Biochemist: The binder here is a nanobody, and it covers a patch of dihydroneopterin aldolase from Haloferula where helical segments meet neighbouring loops. The patch mixes greasy side chains with lysine and glutamate. These are the two chains, each numbered sequentially from its first residue.

Target, dihydroneopterin aldolase: MSAAWIHVRGLEVSTRIGVPDEERAQPQALKVDLDMKPAASFSEMADEVARTIDYHAVSLAVEKLAAAGERKLVETLADEIADLVLGEFGAVVVRVKIRKFILPQTEWVGVSVEKERS

Starting nanobody: QVKLEESGGGLVQAGGSLRLSCAASGSTDSIYEMGWFRQAPGKEREFVADIFLKVGLAYYADSVKGRFTIYRDNYKNTVYLQMNSLKPEDTAVYYCNAGRRFSYSSYWGQGTQVTVSS

The predicted pose of the binder on its target:
């Protein structure tokens, strides 16, 4: 398993999420960070796009996933994003961090998850 | 290159059902998701439903959730949109769309007309 990582930092998504019904009535902005480990090392990719993880397509897919429907827990969204990156985009390991800006006494609250391809 | 061919549109009474199909042909390994958008006369094209081809995760616009179901065939080259409990406001041209790997563009079908009479 290579030491290579591909990163997305600060991806803004718009999503209806939260336990109170009124919180879900309007979309809120969250920030998503991804760490994605490809199956190949960078040298093994040999400058071939098919050998890497498409961080642009991933970012678009995550934006779409977050925008669709609604959820009570940010944990649910984080788990869904992790499964998408592993199953659709071919990462062997993914780390997902989501920041939520709902508590005015904090800079943010959030969750993170790390999953491996089975 | 991928070509998308829609079928299954037509005229139906309110409360009725239709099933749309979109078949992808050509270099289909280059796409990661397929779905449907619609455009009524004088309105902007709007998202309806989408499905990630490898993992099978589906998501829907709020206006169709619970009434429409998107699913894919075993070869993951054809997607279907089952439309139940149709309303006159569902009247539109329905376009198949496929998200491309490693591209800023997507593939579009030519559209199929759905007309729901009151």
């Amino acid at each position: 398993m290579s030491a290579a990582w591909i990163h997305v930092r600060g991806l803004e998504v718009s999503t209806r999420i939260g336990v109170p019904d009124e919180e879900r009535a309007q979309p809120q902005a969250l920030k998503v960070d991804l760490d994605m480990k490809p199956a190949a090392s960078f040298s093994e990719m040999a400058d071939e796009v098919a050998r890497t993880i498409d961080y642009h397509a991933v970012s678009l897919a995550v934006e779409k996933l977050a925008a669709a429907g609604e959820r009570k827990l940010v944990e649910t969204l984080a788990d869904e994003i992790a499964d998408l990156v592993l199953g659709e985009f071919g990462a062997v390991v993914v780390r997902v961090k989501i920041r939520k800006f709902i508590l005015p006494q904090t800079e943010w609250v959030g969750v993170s998850v790390e999953k491996e391809r089975s | 290159q991928v070509k998308l061919e829609e079928s299954g549109g037509g005229l139906v009474q309110a409360g009725g059902s239709l099933r749309l199909s979109c078949a992808a042909s050509g270099s289909t390994d280059s796409i990661y998701e397929m779905g449907w958008f619609r455009q009524a006369p004088g309105k902007e094209r709007e998202f309806v439903a989408d499905i990630f081809l490898k993992v099978g995760l589906a998501y829907y616009a709020d206006s169709v959730k619970g009434r429409f179901t998107i699913y894919r065939d075993n070869y993951k080259n054809t997607v279907y949109l089952q439309m139940n409990s149709l309303k006159p406001e569902d009247t539109a041209v329905y376009y198949c769309n496929a998200g491309r790997r490693f591209s800023y563009s997507s593939y579009w079908g030519q559209g199929t007309q759905v007309t729901v009479s009151s």

How does the nanobody sit on it, and how far can we trust the picture?

Structural biologist: Nothing here is measured: the structures are predicted, and each binding change reflects how a structure prediction model scores that variant's interface. In the model, binder Phe52 in CDR2 lies against target Ala61, Leu84 and Glu88. Binder Phe102 in CDR3 covers target Val49, Thr52 and Asp54, binder Tyr32 in CDR1 meets target Ala57 and Phe89, and binder Glu33 pairs with target Lys64.

Biochemist: Start with F52K in CDR2 plus Y104N in CDR3. Does the pair impair binding to the target?

Structural biologist: Yes, binding is predicted to be impaired, so the baseline stays. Phe52 touches Ala61, Leu84 and Glu88, and Tyr104 rests on target His56. With Lys52 and Asn104 the model finds no dependable placement. A charged lysine probably suits the greasy part of that site poorly, though the two substitutions can't be separated.

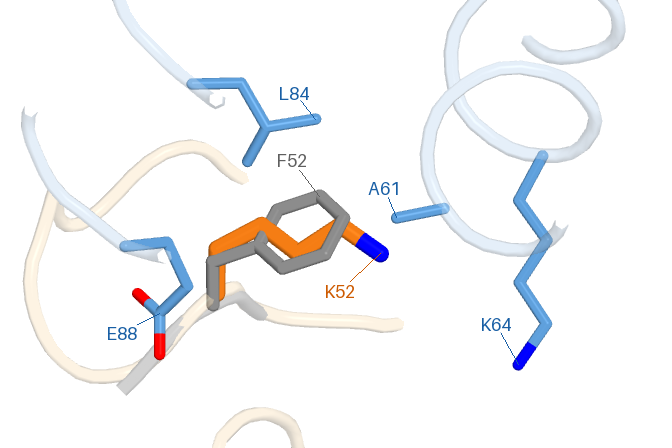
F52K laid onto the earlier design's pose, with the old side chain in gray, the new one in orange and target residues Ala61, Lys64, Leu84 and Glu88 in blue. In every panel, a dashed line is a polar contact in that particular model; the text goes by what most predictions agree on, which may be fewer bonds.

Biochemist: Next, F52D with S103D in CDR3. Does this do anything to binding at all?

Structural biologist: Yes, it is predicted to weaken it, and the baseline is unchanged. Phe52 gives up its place against Ala61, Leu84 and Glu88 for an acid, while Ser103 had only grazed His56. Again no reliable pose emerges. Asp52 would bring negative charge towards Glu88, a likely penalty, but S103D may contribute.

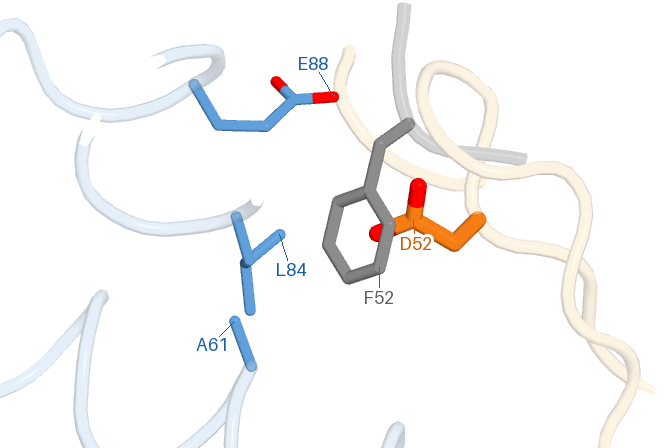
F52D beside target residues Ala61, Leu84 and Glu88.

Biochemist: Were the binder to carry R101L and S105D, both in CDR3, how would it fare against the running best?

Structural biologist: Likely better than the reference, by prediction, so this design becomes the baseline. Arg101 had a salt bridge with target Glu88 and a side-chain hydrogen bond to its backbone. Leu101 drops both and packs on target Asp54 and Phe89 instead. Greasy contact with Phe89 may repay the lost charge pair. Residue 105 has no steady target contact before or after, so its share is unknown.

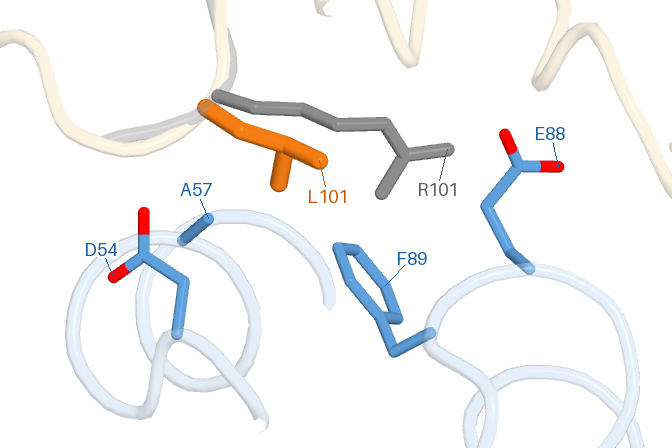
R101L beside target residues Asp54, Ala57, Glu88 and Phe89.

Biochemist: Now F102W, also in CDR3. Does it strengthen or weaken the complex?

Structural biologist: Neither, as far as the model can tell, and the baseline stays. Phe102 packs on Val49, Thr52 and Asp54, with a hydrogen bond from its own backbone to Asp54. Trp102 keeps that bond, packs on Val49, Ala50 and Asp54, and adds a side-chain hydrogen bond to the backbone of Val49. Both residues are large and aromatic, which probably explains the tolerance.

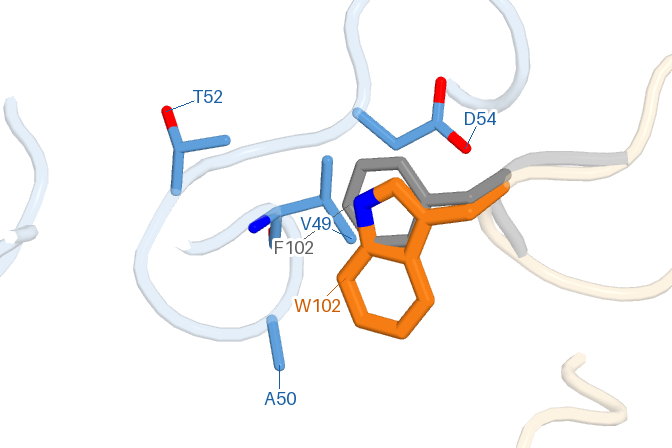
F102W beside target residues Val49, Ala50, Thr52 and Asp54.

Biochemist: If we introduced R100A, Y104R and S106D together in CDR3, should we expect the binder to improve?

Structural biologist: Yes, improvement is predicted, and all three are carried forward. The contacts say little about why. Residue 100 has no steady target contact either way, and Arg104 only brushes His56, where Tyr104 had packed. Asp106 comes within light reach of target Lys64, whose opposite charge may help. Nothing isolates any of the three.

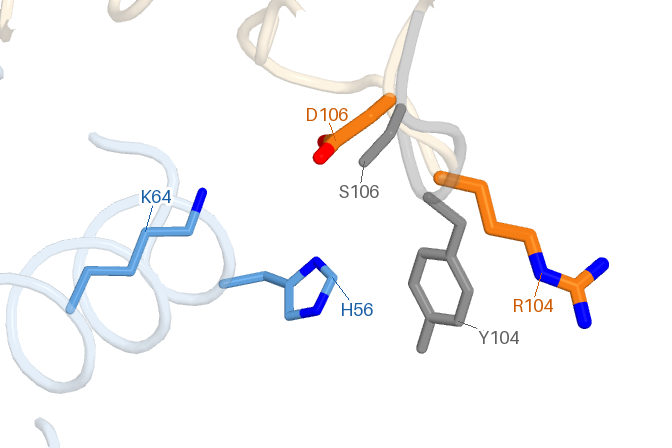
Y104R and S106D beside target residues His56 and Lys64.

Biochemist: Take F52W alone. Does it impair binding?

Structural biologist: Yes, and the predicted loss is large, so the baseline holds. Phe52 had lain against Ala61, Leu84 and Glu88; with Trp52 the model no longer commits to a pose. Tryptophan keeps the aromatic character but is bulkier, so size is the likelier problem.

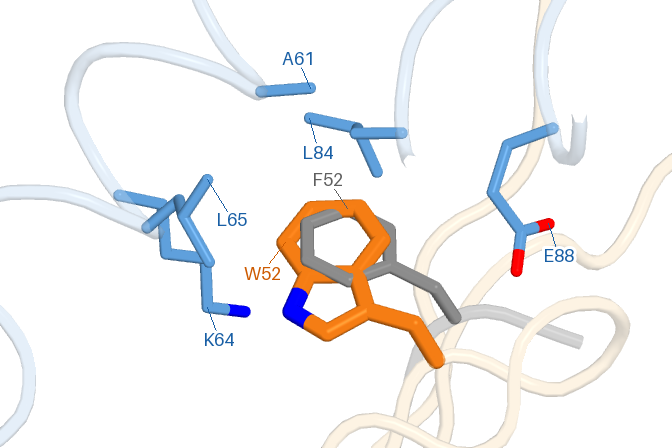
F52W beside target residues Ala61, Lys64, Leu65, Leu84 and Glu88.

Biochemist: Does E33Q, in CDR1, do anything to binding at all?

Structural biologist: Not really; it is predicted to be neutral, and the baseline remains. Glu33 packs on target Lys64 and forms a salt bridge with it. Gln33 has no charge but still hydrogen-bonds to Lys64. That polar link may be enough here.

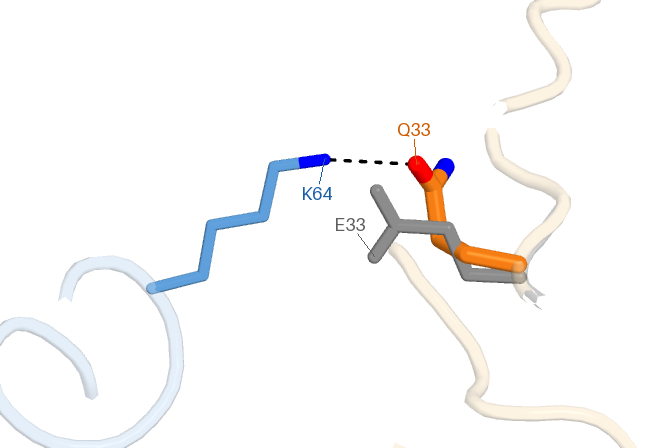
E33Q beside target residue Lys64.

Biochemist: Were the binder to carry F52I and L53N, neighbours in CDR2, how would it compare with the running best?

Structural biologist: Likely far worse than the reference, by prediction, and the baseline stays. Phe52 had its usual contacts with Ala61, Leu84 and Glu88, while Leu53 made only slight contact with Glu88. The variant yields no trustworthy placement for either residue. Isoleucine is greasy but smaller than phenylalanine and lacks its ring, so it may fill the site poorly. L53N could also be at fault.

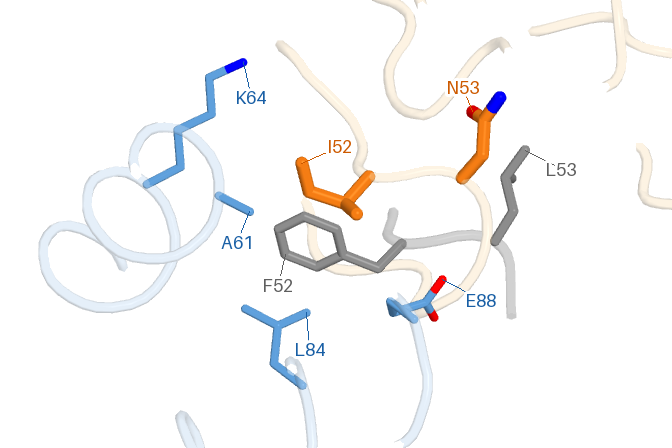
F52I and L53N beside target residues Ala61, Lys64, Leu84 and Glu88.

Biochemist: Consider K54R in CDR2 with L101F and R104Y in CDR3. Does the trio strengthen or weaken the complex?

Structural biologist: It is predicted to weaken it, so the baseline is kept. Yet the contacts look sound. Arg54 retains the backbone hydrogen bond to Glu88 and the packing there, and gains a salt bridge with it. Phe101 still packs on Phe89, and Tyr104 settles back on His56. The contacts don't explain the drop, and the three can't be told apart.

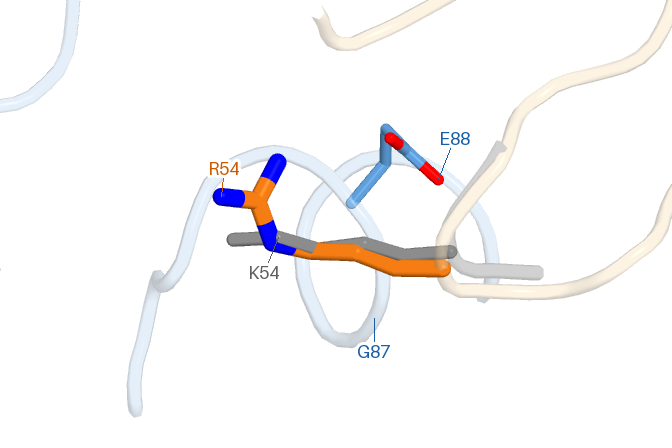
K54R beside target residues Gly87 and Glu88.

Biochemist: If we introduced G99K, at the start of CDR3, should we expect improvement?

Structural biologist: Yes, improvement is predicted, and Lys99 joins the baseline. It has no steady target contact, and neither did Gly99. The changes appear elsewhere: binder Asp50 now forms a salt bridge with target Lys64, and Phe52 packs on Lys64 too, while a salt bridge between binder Asp62 and target Arg16 is lost. The added charge at Lys64 may matter, but how Lys99 would bring it about isn't clear.

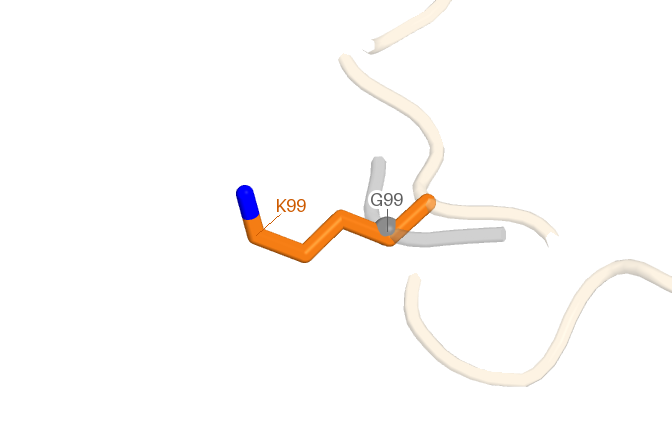
G99K, with no target residue close enough to be drawn.

Biochemist: On that baseline, try D50I in CDR2 with L101N and F102Y in CDR3. Does this impair binding?

Structural biologist: Yes, binding is predicted to be impaired, and the baseline stands. Ile50 packs on Lys64 but cannot replace Asp50's salt bridge, and Glu33's salt bridge with Lys64 disappears as well. Asn101 keeps Asp54 but loses Phe89. Tyr102 holds Val49 and Asp54, adds Ala50 and keeps its backbone hydrogen bond to Asp54. Lost charge pairing around Lys64 is a plausible cause, though not an isolated one.

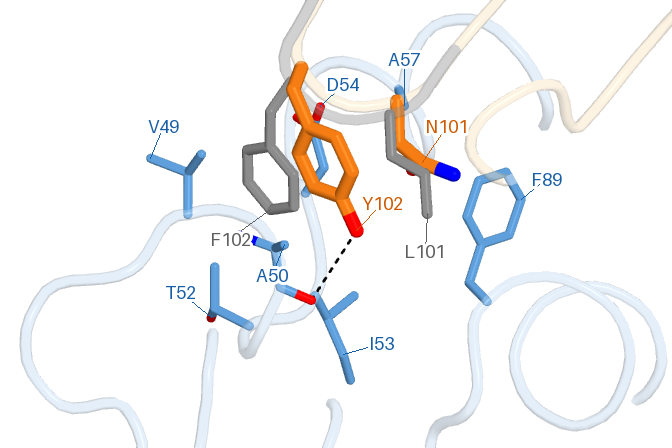
F102Y and L101N beside target residues Val49, Ala50, Thr52, Ile53, Asp54, Ala57 and Phe89.

Biochemist: Does L53W in CDR2 plus F102L in CDR3 do anything to binding at all?

Structural biologist: Yes, it is predicted to weaken it greatly, so neither is kept. Leu53 had barely met Glu88, whereas Trp53 makes a backbone hydrogen bond to it. Leu102 still packs on Val49 and Asp54, trades Thr52 for Ala50 and keeps the backbone bond to Asp54. Losing the aromatic ring at 102 may hurt, but the modelled contacts don't account for so large a fall.

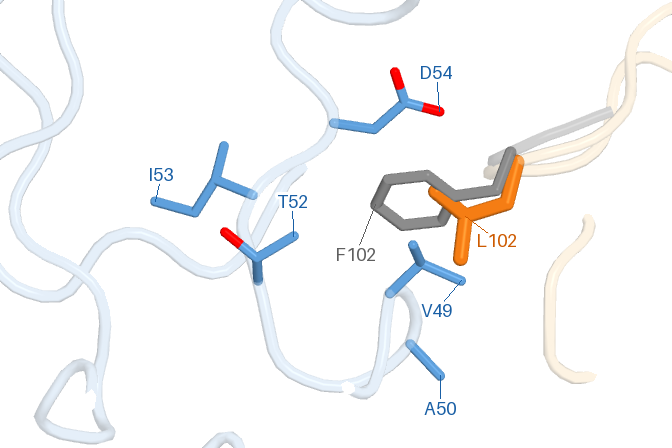
F102L beside target residues Val49, Ala50, Thr52, Ile53 and Asp54.

Biochemist: Were the binder to carry Y32R in CDR1 and L101S in CDR3, how would it fare against the running best?

Structural biologist: Likely far worse than the reference, by prediction; the baseline is untouched. Tyr32 packs on Ala57, Glu88 and Phe89, and Leu101 on Asp54 and Phe89. Both therefore lean on Phe89, and the model can't place their replacements with any assurance. Swapping two greasy surfaces for a charged and a small polar side chain probably costs contact there, in shares we can't assign.

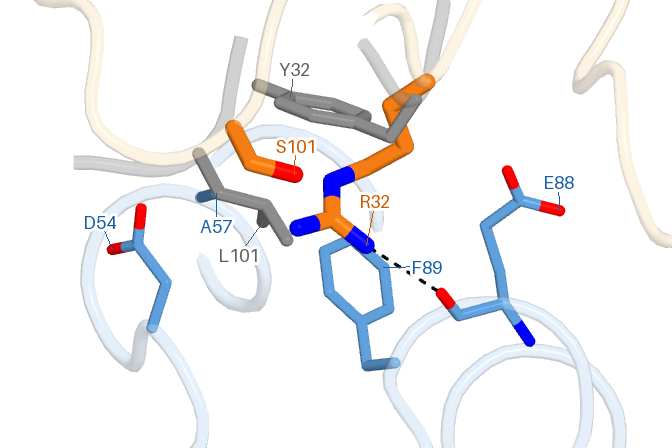
Y32R and L101S beside target residues Asp54, Ala57, Glu88 and Phe89.

Biochemist: Does S103E, in CDR3, strengthen or weaken the complex?

Structural biologist: It is predicted to do neither, and the baseline stays. Ser103 has no steady target contact, and nor does Glu103. With nothing gained or lost at the interface, a flat result is unsurprising.

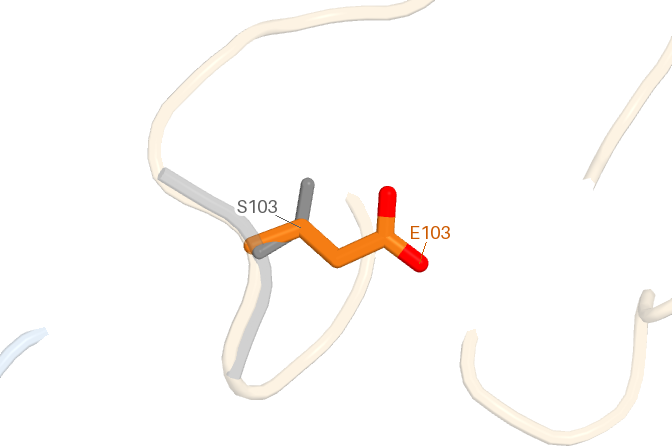
S103E, with no target residue close enough to be drawn.

Biochemist: Return to F52W, now on the baseline with Lys99. If we introduced it, should we expect improvement?

Structural biologist: No, a large decline is predicted, and Phe52 is retained. This time Trp52 is placed, touching Ala61, Lys64, Leu84 and Glu88 as Phe52 does, plus Leu65. Leu53 even gains a backbone hydrogen bond to Glu88, while Tyr59 loses Leu65. The contact list doesn't explain the penalty; tryptophan's extra bulk remains the simplest guess.

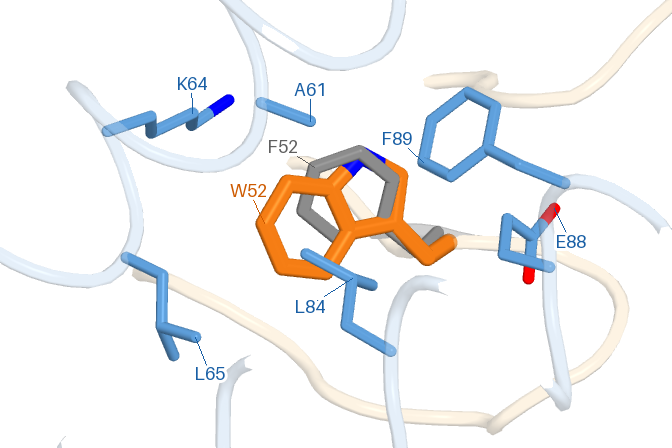
F52W on the later baseline, beside target residues Ala61, Lys64, Leu65, Leu84, Glu88 and Phe89.

Biochemist: Then E33A in CDR1, F52L in CDR2 and F102Y in CDR3. Does the set impair binding?

Structural biologist: Yes, severely, by prediction, and the baseline holds. Ala33 cannot form Glu33's salt bridge with Lys64. Leu52 lacks the ring that Phe52 sets against Ala61, Lys64, Leu84 and Glu88. Tyr102 replaces the Phe102 that covered Val49, Thr52 and Asp54. None of the three is confidently placed, and the blame can't be divided.

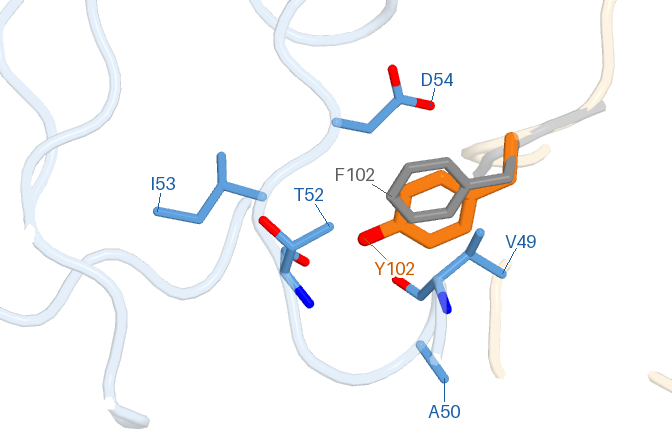
F102Y laid onto the earlier design's pose, beside target residues Val49, Ala50, Thr52, Ile53 and Asp54.

Biochemist: And D50G in CDR2 with F102M in CDR3: does it do anything to binding at all?

Structural biologist: Yes, it is predicted to weaken it, so the baseline stays. Gly50 has no side chain to pair with Lys64, and binder Lys99 now sits near that lysine, like charge facing like. Met102 keeps Val49, Asp54 and the backbone hydrogen bond but loses Thr52. New links from Leu53 to Glu88 and from Asp62 to Arg16 don't offset this. Losing the acid at 50 probably hurts, though F102M may share the cost.

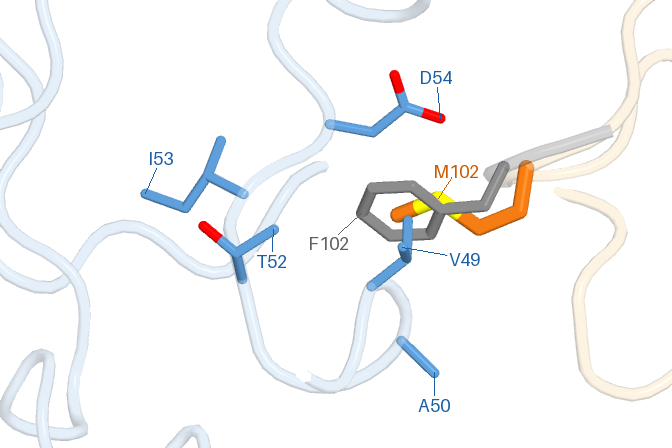
F102M beside target residues Val49, Ala50, Thr52, Ile53 and Asp54.

Biochemist: Which design comes out on top overall?

Structural biologist: The one completed by G99K, which also carries R100A, R101L, Y104R, S105D and S106D. It is predicted to be far better than the start, though its interface is modelled with only moderate confidence.

Best design: QVKLEESGGGLVQAGGSLRLSCAASGSTDSIYEMGWFRQAPGKEREFVADIFLKVGLAYYADSVKGRFTIYRDNYKNTVYLQMNSLKPEDTAVYYCNAKALFSRDDYWGQGTQVTVSS

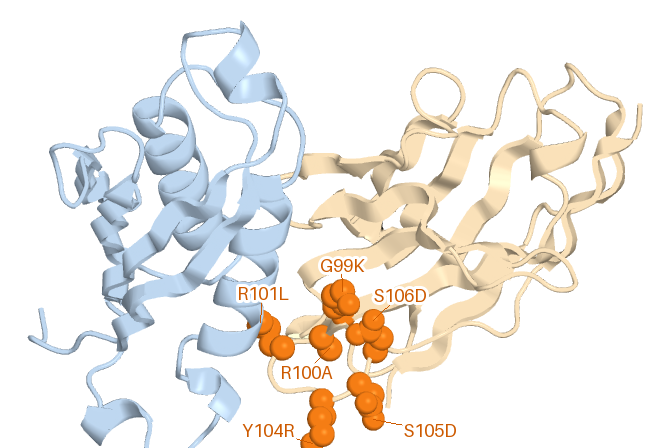
The whole final complex, with the target in pale blue, the binder in pale orange and the side chains that differ from the start as orange spheres.

Biochemist: So what does this target want from a binder?

Structural biologist: The predictions favor phenylalanine at 52, against Ala61, Leu84 and Glu88. Every replacement tried there scores lower, and tryptophan does so on its own, twice. Position 102 appears to want a large aromatic: tryptophan alone matches phenylalanine, while tyrosine, leucine and methionine appear only in weaker combinations. Leucine at 101 and tyrosine at 32 offer greasy contact to Phe89, and polar replacements at either appear only in designs that fall.

Around Lys64, acids at 33 and 50 fit the charge. Glutamine alone does as well at 33, so a polar partner may suffice there; at 50, both designs without the acid decline. Lys54 and Val55 reach Glu88 through their backbones, so loop shape probably matters as much as side chain.

Biochemist: And what should a designer avoid?

Structural biologist: The predictions argue against charge or extra bulk at 52, and against stripping the acid from 50, with the caveat that the changes at 50 never came alone. They also warn against judging by contacts alone. G99K helps without touching the target, while some variants with good-looking contacts fall.